Designing a minibinder against Treponema chorismate mutase

We begin with a helical minibinder of 79 residues that has no settled place on its target, chorismate mutase from Treponema. With its position so uncertain, we cannot say which target residues it touches. Every structure and outcome we will discuss comes from computational prediction of the interface, and none has been measured.

Here is the target: MNRLSAIRGAVTAENTKESIQVQTVKLVKEIIEANNLKLEDFVTIQFTLTKDLDELNPATALRLGKSELPYDLSGVPLFCSQEAYIKGGLEKVIRILITGYFGEAKDLKYIYLDGAKVLRPDIAK

And here is the starting binder: GLEELSFEELLAEARRLEAQIKGVPYEDQDPLLRRLGDVWAQLMTKAPSEEAREKVDAMVDEFLESIADPYKGRPPPDD

The two are predicted to dock like this:
């Protein structure tokens, strides 16, 4: 059995249902593929949205886009919060924290996409 | 705002910010990096083709690689 660990990620989006769905699914799909995650190992998925992204809940985005994912995540507890507003923060950001039995943290690949890459320049390539 | 800029105008703004970031001390870079992230997000949104999107993605990776020591040997900030 792998150790309990967590994977961080983020992506930017436009405030439309279409963009939030596409970008949420893209982020989750890339996390799954980069880390070769298995459905049975998931424990929770947590999202935050900046206040300027209010057209769609990322949990709903995953349900609507499930055909683009390697498996159905509807059985995994999901939670979405509004990100605390910090002056000068990056706009239109979807952040994710996935917990599960994924093994040692040093072997896990965090995924930052599009404009969110500025949040972790140390992960570039 | 950025939503009014064309794809080419956004490319020019990204290059301007990239040069500006390299010209300031590390402790002054964060607001500029956040602005650049906003510009990159708009570039990805407005890319007229998959080829343009791939070029933007490569430009982003190239810039981030060019500043690969963002902490200049200092410890990373707290999470």
């Amino acid at each position: 059995m792998n150790r309990l660990s967590a994977i961080r990620g983020a992506v930017t989006a436009e405030n439309t249902k279409e963009s939030i769905q596409v970008q949420t699914v893209k982020l989750v799909k890339e996390i799954i593929e980069a880390n070769n995650l298995k459905l049975e190992d998931f424990v929770t998925i947590q999202f935050t949205l900046t206040k300027d992204l209010d057209e769609l809940n990322p949990a709903t985005a995953l349900r609507l886009g499930k055909s683009e994912l390697p498996y159905d995540l509807s059985g995994v507890p999901l939670f979405c919060s509004q990100e605390a507003y910090i002056k000068g923060g990056l706009e239109k950001v979807i952040r994710i924290l996935i917990t599960g039995y994924f093994g040692e943290a040093k072997d896990l690949k965090y995924i930052y996409l599009d404009g969110a890459k500025v949040l972790r320049p140390d992960i570039a390539k | 705002g950025l939503e009014e800029l064309s794809f080419e105008e956004l490319l020019a703004e990204a290059r301007r910010l990239e040069a500006q970031i390299k010209g300031v001390p590390y402790e002054d870079q964060d607001p500029l990096l956040r602005r650049l992230g906003d510009v990159w997000a708009q570039l990805m949104t407005k890319a007229p083709s998959e080829e343009a999107r791939e070029k933007v993605d490569a430009m982003v990776d190239e810039f981030l690689e060019s500043i690969a020591d963002p902490y200049k040997g200092r410890p990373p900030p707290d999470d």

Each trial is compared with the current lead, meaning the best design so far.

Trial 1 is W40Y, which puts a smaller aromatic ring in place of Trp40, on the binder's second helix. The mutation is predicted to weaken binding. The binder's position remains uncertain, so no contact explains the loss.

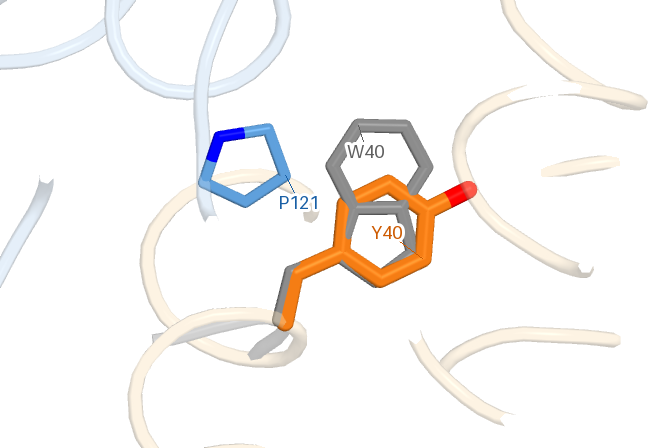
W40Y near target Pro121, with the old side chain in gray, the new one in orange and the target in blue. Each close-up shows one of several predicted models, with close polar atoms joined by dashes; the discussion ignores those that don't recur across predictions.

Trial 2, D61W, replaces an acid on the binder's third helix with a bulky aromatic. Carrying it, the binder forms a weaker predicted interaction than the current lead, again with no dependable placement.

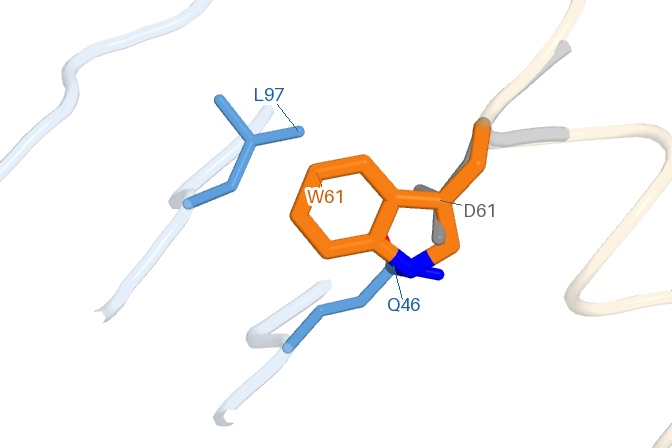
D61W, with target Gln46 and Leu97.

Trial 3 is Y71N, trading a ring for a small amide late in the same helix. With this change, affinity will probably decrease. We have no reliable contacts to tell us why.

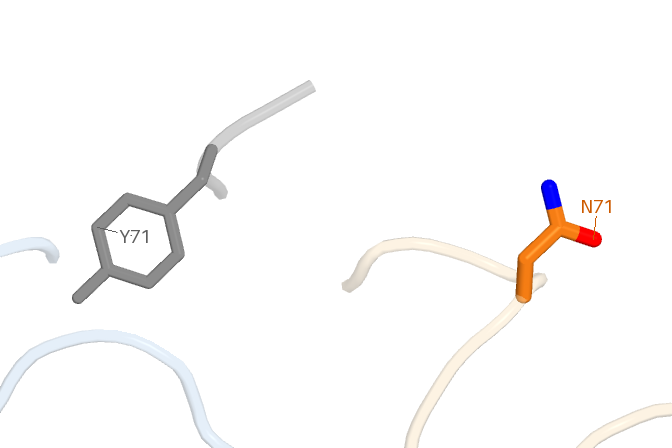
Y71N, with no target residue close enough to draw.

Trial 4, L33F+Q42I, adds hydrophobic bulk along the binder's second helix. Predicted binding worsens, and the greasier surface finds no definite site.

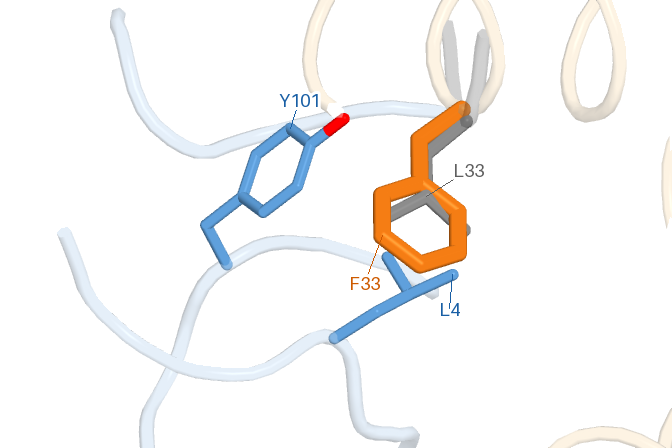
L33F, with target Leu4 and Tyr101.

Trial 5, D38E+L64A, lengthens an acid on the second helix and trims a leucine on the third. The pair weakens modelled binding. Without a trustworthy complex, or either mutation alone, we cannot assign a cause.

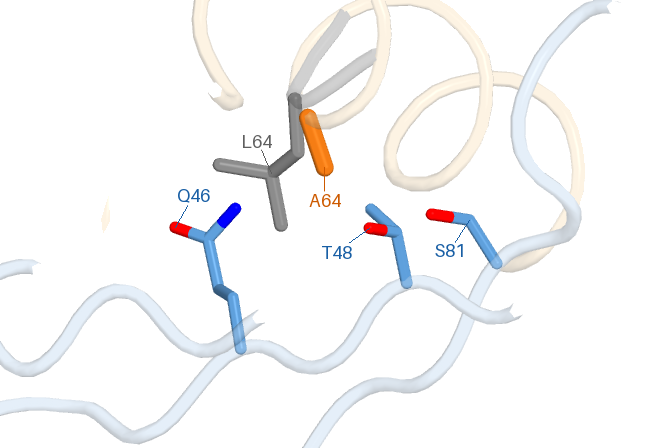
L64A, with target Gln46, Thr48 and Ser81.

Trial 6, D57L+D79H, removes an acidic side chain from the binder's third helix and another from the tip of its tail. The computed interaction is weaker than the current lead's, and the placement stays unresolved.

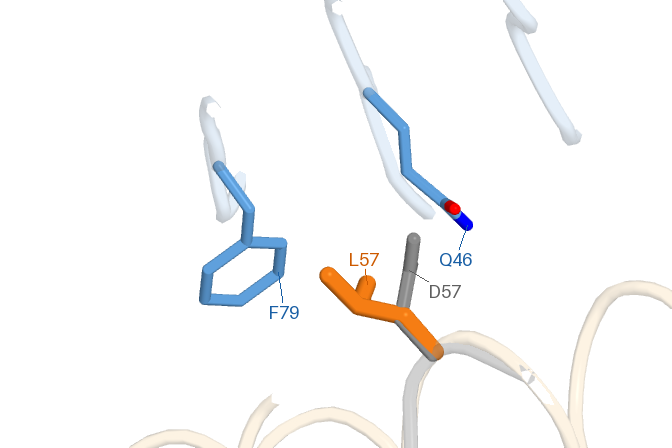
D57L, with target Gln46 and Phe79.

Trial 7, R34F+D61K, turns a binder arginine into an aromatic and reverses the charge at position 61. Affinity is expected to fall. The structure is too uncertain to offer a reason.

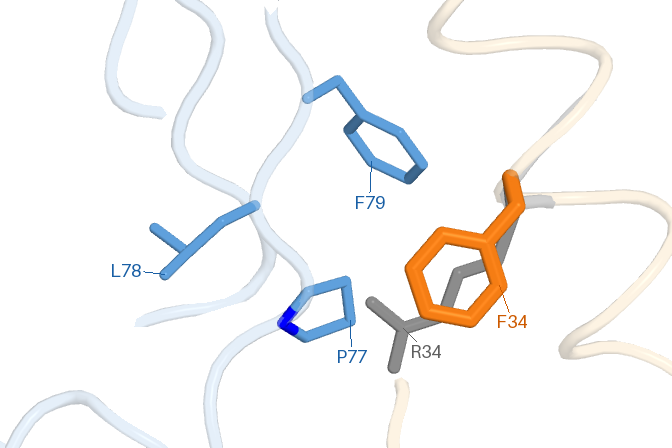
R34F, with target Pro77, Leu78 and Phe79.

Trial 8, R34W+D38L, replaces opposite charges a helical turn apart with hydrophobic side chains. Modelled binding worsens, with no clear docking position to interpret.

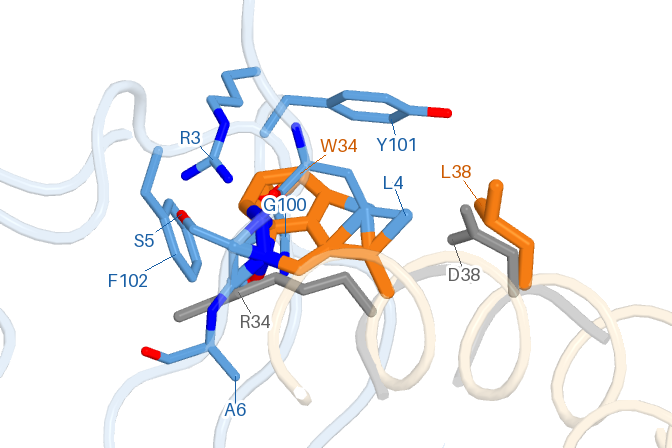
R34W+D38L, with target residues including Arg3, Leu4, Tyr101 and Phe102.

Trial 9, L64I, keeps the size of a binder side chain but moves its branch closer to the backbone. This is predicted to weaken binding. Isoleucine generally suits helices less well than leucine, though no reliable contacts account for this result. The starting design is still the current lead.

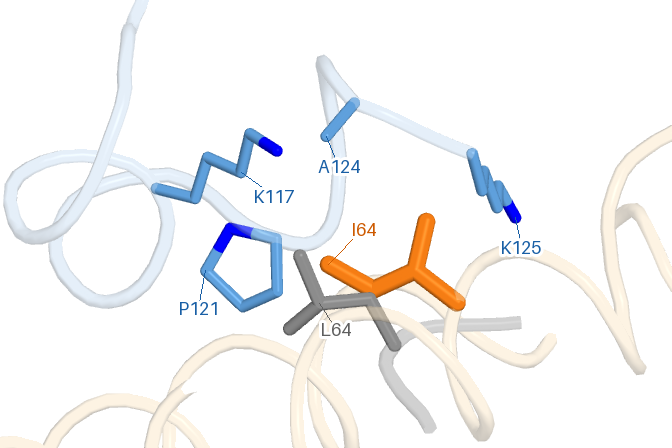
L64I, with target Lys117, Pro121, Ala124 and Lys125.

Trial 10 is G73K, replacing a glycine with no known partner at the end of the binder's third helix. Carrying it, the binder forms a far stronger predicted interaction, and this becomes the current lead. It now takes a definite position, yet Lys73 makes no consistent contact with the target. The effect may be indirect: glycine is very flexible, and lysine could steady the helix end and the tail beyond it.

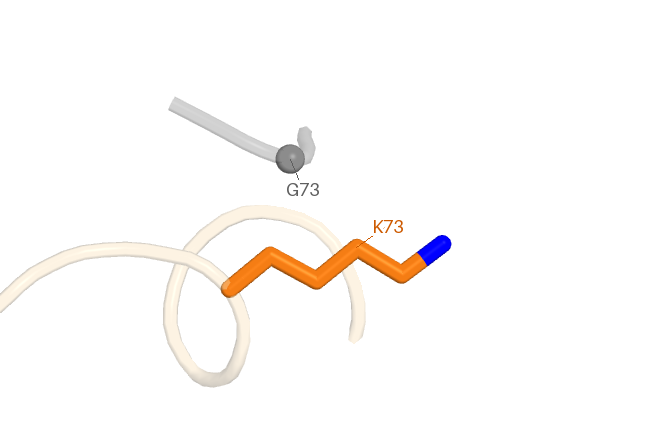
G73K, with no target residue close enough to draw.

Trial 11 is D38N. The binder's Asp38 rests against target Glu91 and hydrogen bonds to its backbone, which brings their negative charges close together. With the mutation, affinity will probably increase, and we carry it forward. Asn38 keeps both the packing and the hydrogen bond, so the likely gain is relief from repulsion. Leucine also removed this charge earlier, but its side chain cannot hydrogen bond, and it came with another mutation in an unsettled binder.

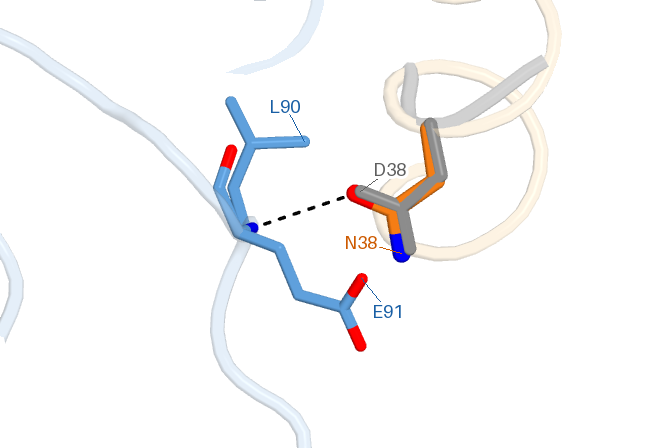
D38N, with target Leu90 and Glu91.

Trial 12 is K55R, at a lysine on the binder's third helix that has no regular partner on the target. Predicted binding holds about level, so the current lead stays. Arginine finds no partner either, and keeping the same charge away from the contacts presumably changes little.

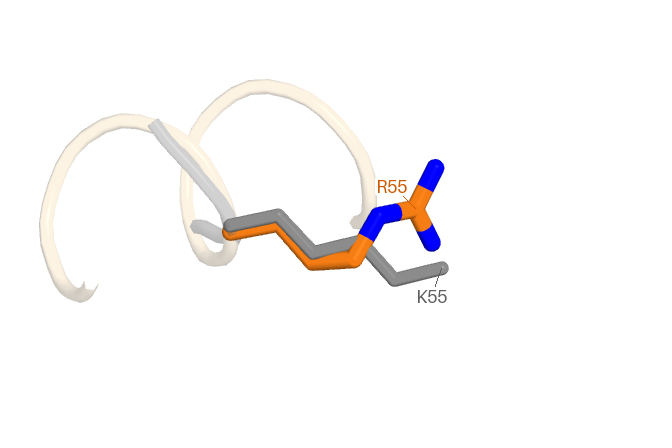
K55R, with no target residue close enough to draw.

Trial 13 is D30T+V60I. The binder's Asp30 makes no lasting contact with the target, while its Val60 lies against target Lys117. The pair strengthens predicted binding, and both mutations are kept. Thr30 remains unengaged, and Ile60 still meets Lys117, perhaps covering more of its hydrocarbon stem. The binder's tail also adjusts: Pro76 gains contact with target Asp122, and Asp79 moves its salt bridge from target Arg120 to Arg95. We cannot credit either mutation alone.

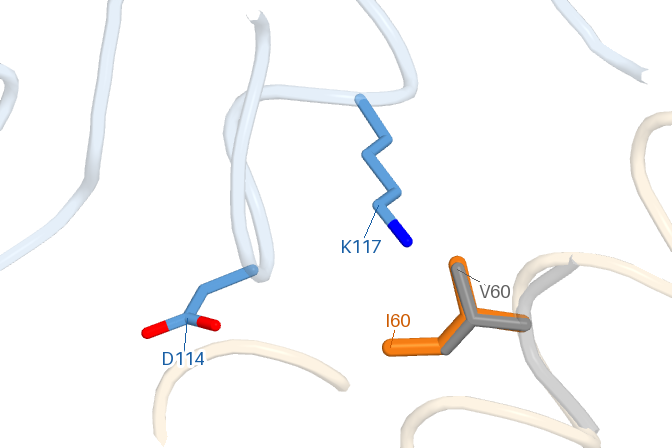
V60I, with target Asp114 and Lys117.

Trial 14, E3W+D79Y, puts aromatics at both ends of the binder. Its Glu3 forms a salt bridge with target Lys92, close to the like charge of Glu14. Its Asp79 pairs with target Arg95, touches Leu119 and lies near Glu83. The modelled interaction is far weaker than the current lead's, and the pair is dropped. Trp3 has no stable contact, and Tyr79 only grazes target Arg8. The binder shifts, with its Tyr71 leaving target Pro121 and Asp122, and its Pro76 leaving target Arg120. The lost salt bridges probably outweigh any repulsion relieved, though we cannot say which end matters more.

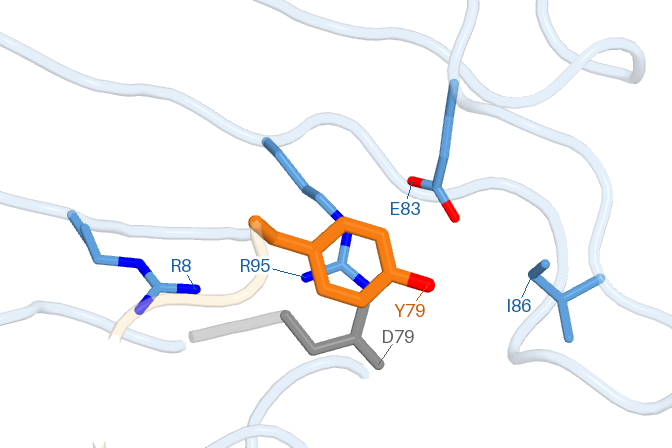
D79Y, with target Arg8, Glu83, Ile86 and Arg95.

Trial 15 is Q42K+R74G. The binder's Gln42 hydrogen bonds to target Glu14, while Arg74, in the binder's tail, has no persistent target contact. Affinity is expected to decrease, so neither mutation is kept. Lys42 makes a salt bridge with Glu14 but also approaches the positive target Lys92, and Gly74 just brushes target Asp122. The tail gains contacts with target Arg120 and Pro121, while binder Glu65 loses target Lys125 and binder Tyr71 loses target Pro121 and Asp122. Charge repulsion, a more flexible tail, or both could be responsible.

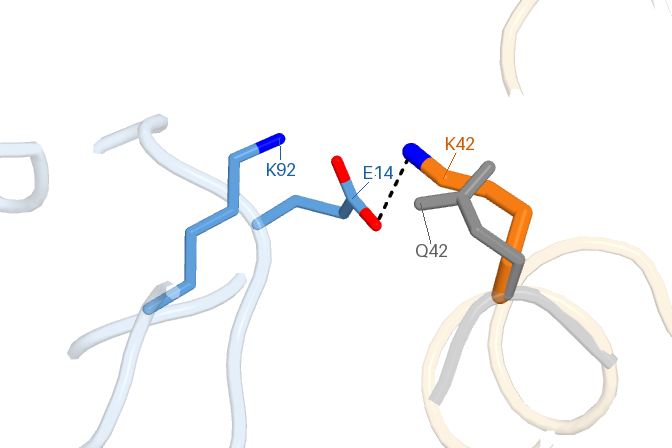
Q42K, with target Glu14 and Lys92.

Trial 16 is W40Y+P70E. The binder's Trp40 leans on target Val118, and its Pro70, in the third helix, has no regular target partner. Predicted binding improves, and both mutations are kept. Tyr40 stays against Val118, and Glu70 remains unengaged. Binder Leu64, Ile67 and Pro77 gain contacts with target Val118, Pro121 and Arg120 respectively. Meanwhile binder Pro76 releases target Arg120 and Asp122, and binder Asp79 loses its salt bridge to target Arg95. Removing a proline may let the helix lie more snugly on the target. W40Y alone fared worse in trial 1, but in a different background, so that does not isolate P70E as the cause.

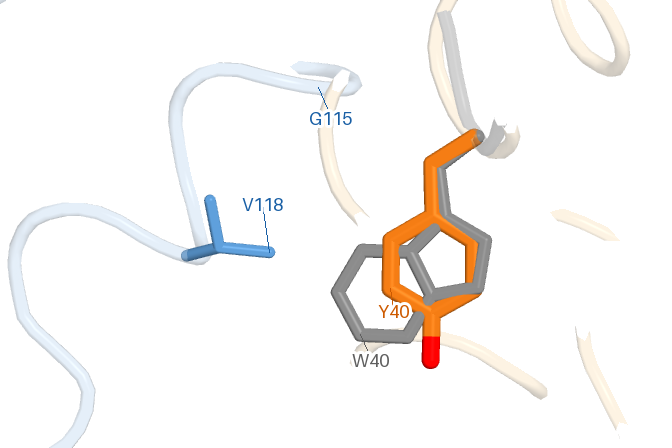
W40Y, with target Gly115 and Val118.

That gives us the best design overall, carrying D30T+D38N+W40Y+V60I+P70E+G73K. It is predicted to bind far better than the start, with a confidently modelled interface.

Its sequence is: GLEELSFEELLAEARRLEAQIKGVPYEDQTPLLRRLGNVYAQLMTKAPSEEAREKVDAMIDEFLESIADEYKKRPPPDD

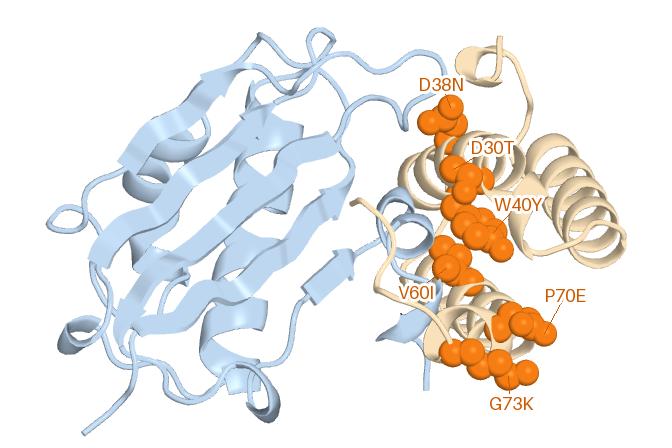
The whole final complex, with the target in pale blue, the binder in pale orange and the side chains that differ from the start as orange spheres.

So what does this target want? The predictions favor hydrophobic and aromatic side chains around target Val118 and Pro121. Binder Leu33, Tyr40 and Leu64 gather on the valine, while Ile67 and Tyr71 cover the proline. Target Lys117 is met by both packing and charge, from binder Ile60 and Leu64 and from the acids Asp57 and Asp61.

Where the target's loops mix charges, the predictions favor neutral hydrogen bonding groups: binder Asn38 at target Glu91, and binder Gln42 and Thr45 at target Glu14. They favor acids at the binder's ends, with Glu3 pairing with target Lys92, and Asp79 reaching target Arg8 and Arg120 while hydrogen bonding to Tyr112. They also favor helix-friendly residues at binder positions 73 and, less certainly, 70, although neither holds the target directly.

The predictions argue against an acid facing target Glu91, against replacing both terminal acids with aromatics, and against combining lysine at binder position 42 with glycine at 74. More tentatively, since those changes were tried before the binder had a settled position, they discourage tryptophan at 61, isoleucine at 64 and asparagine at 71.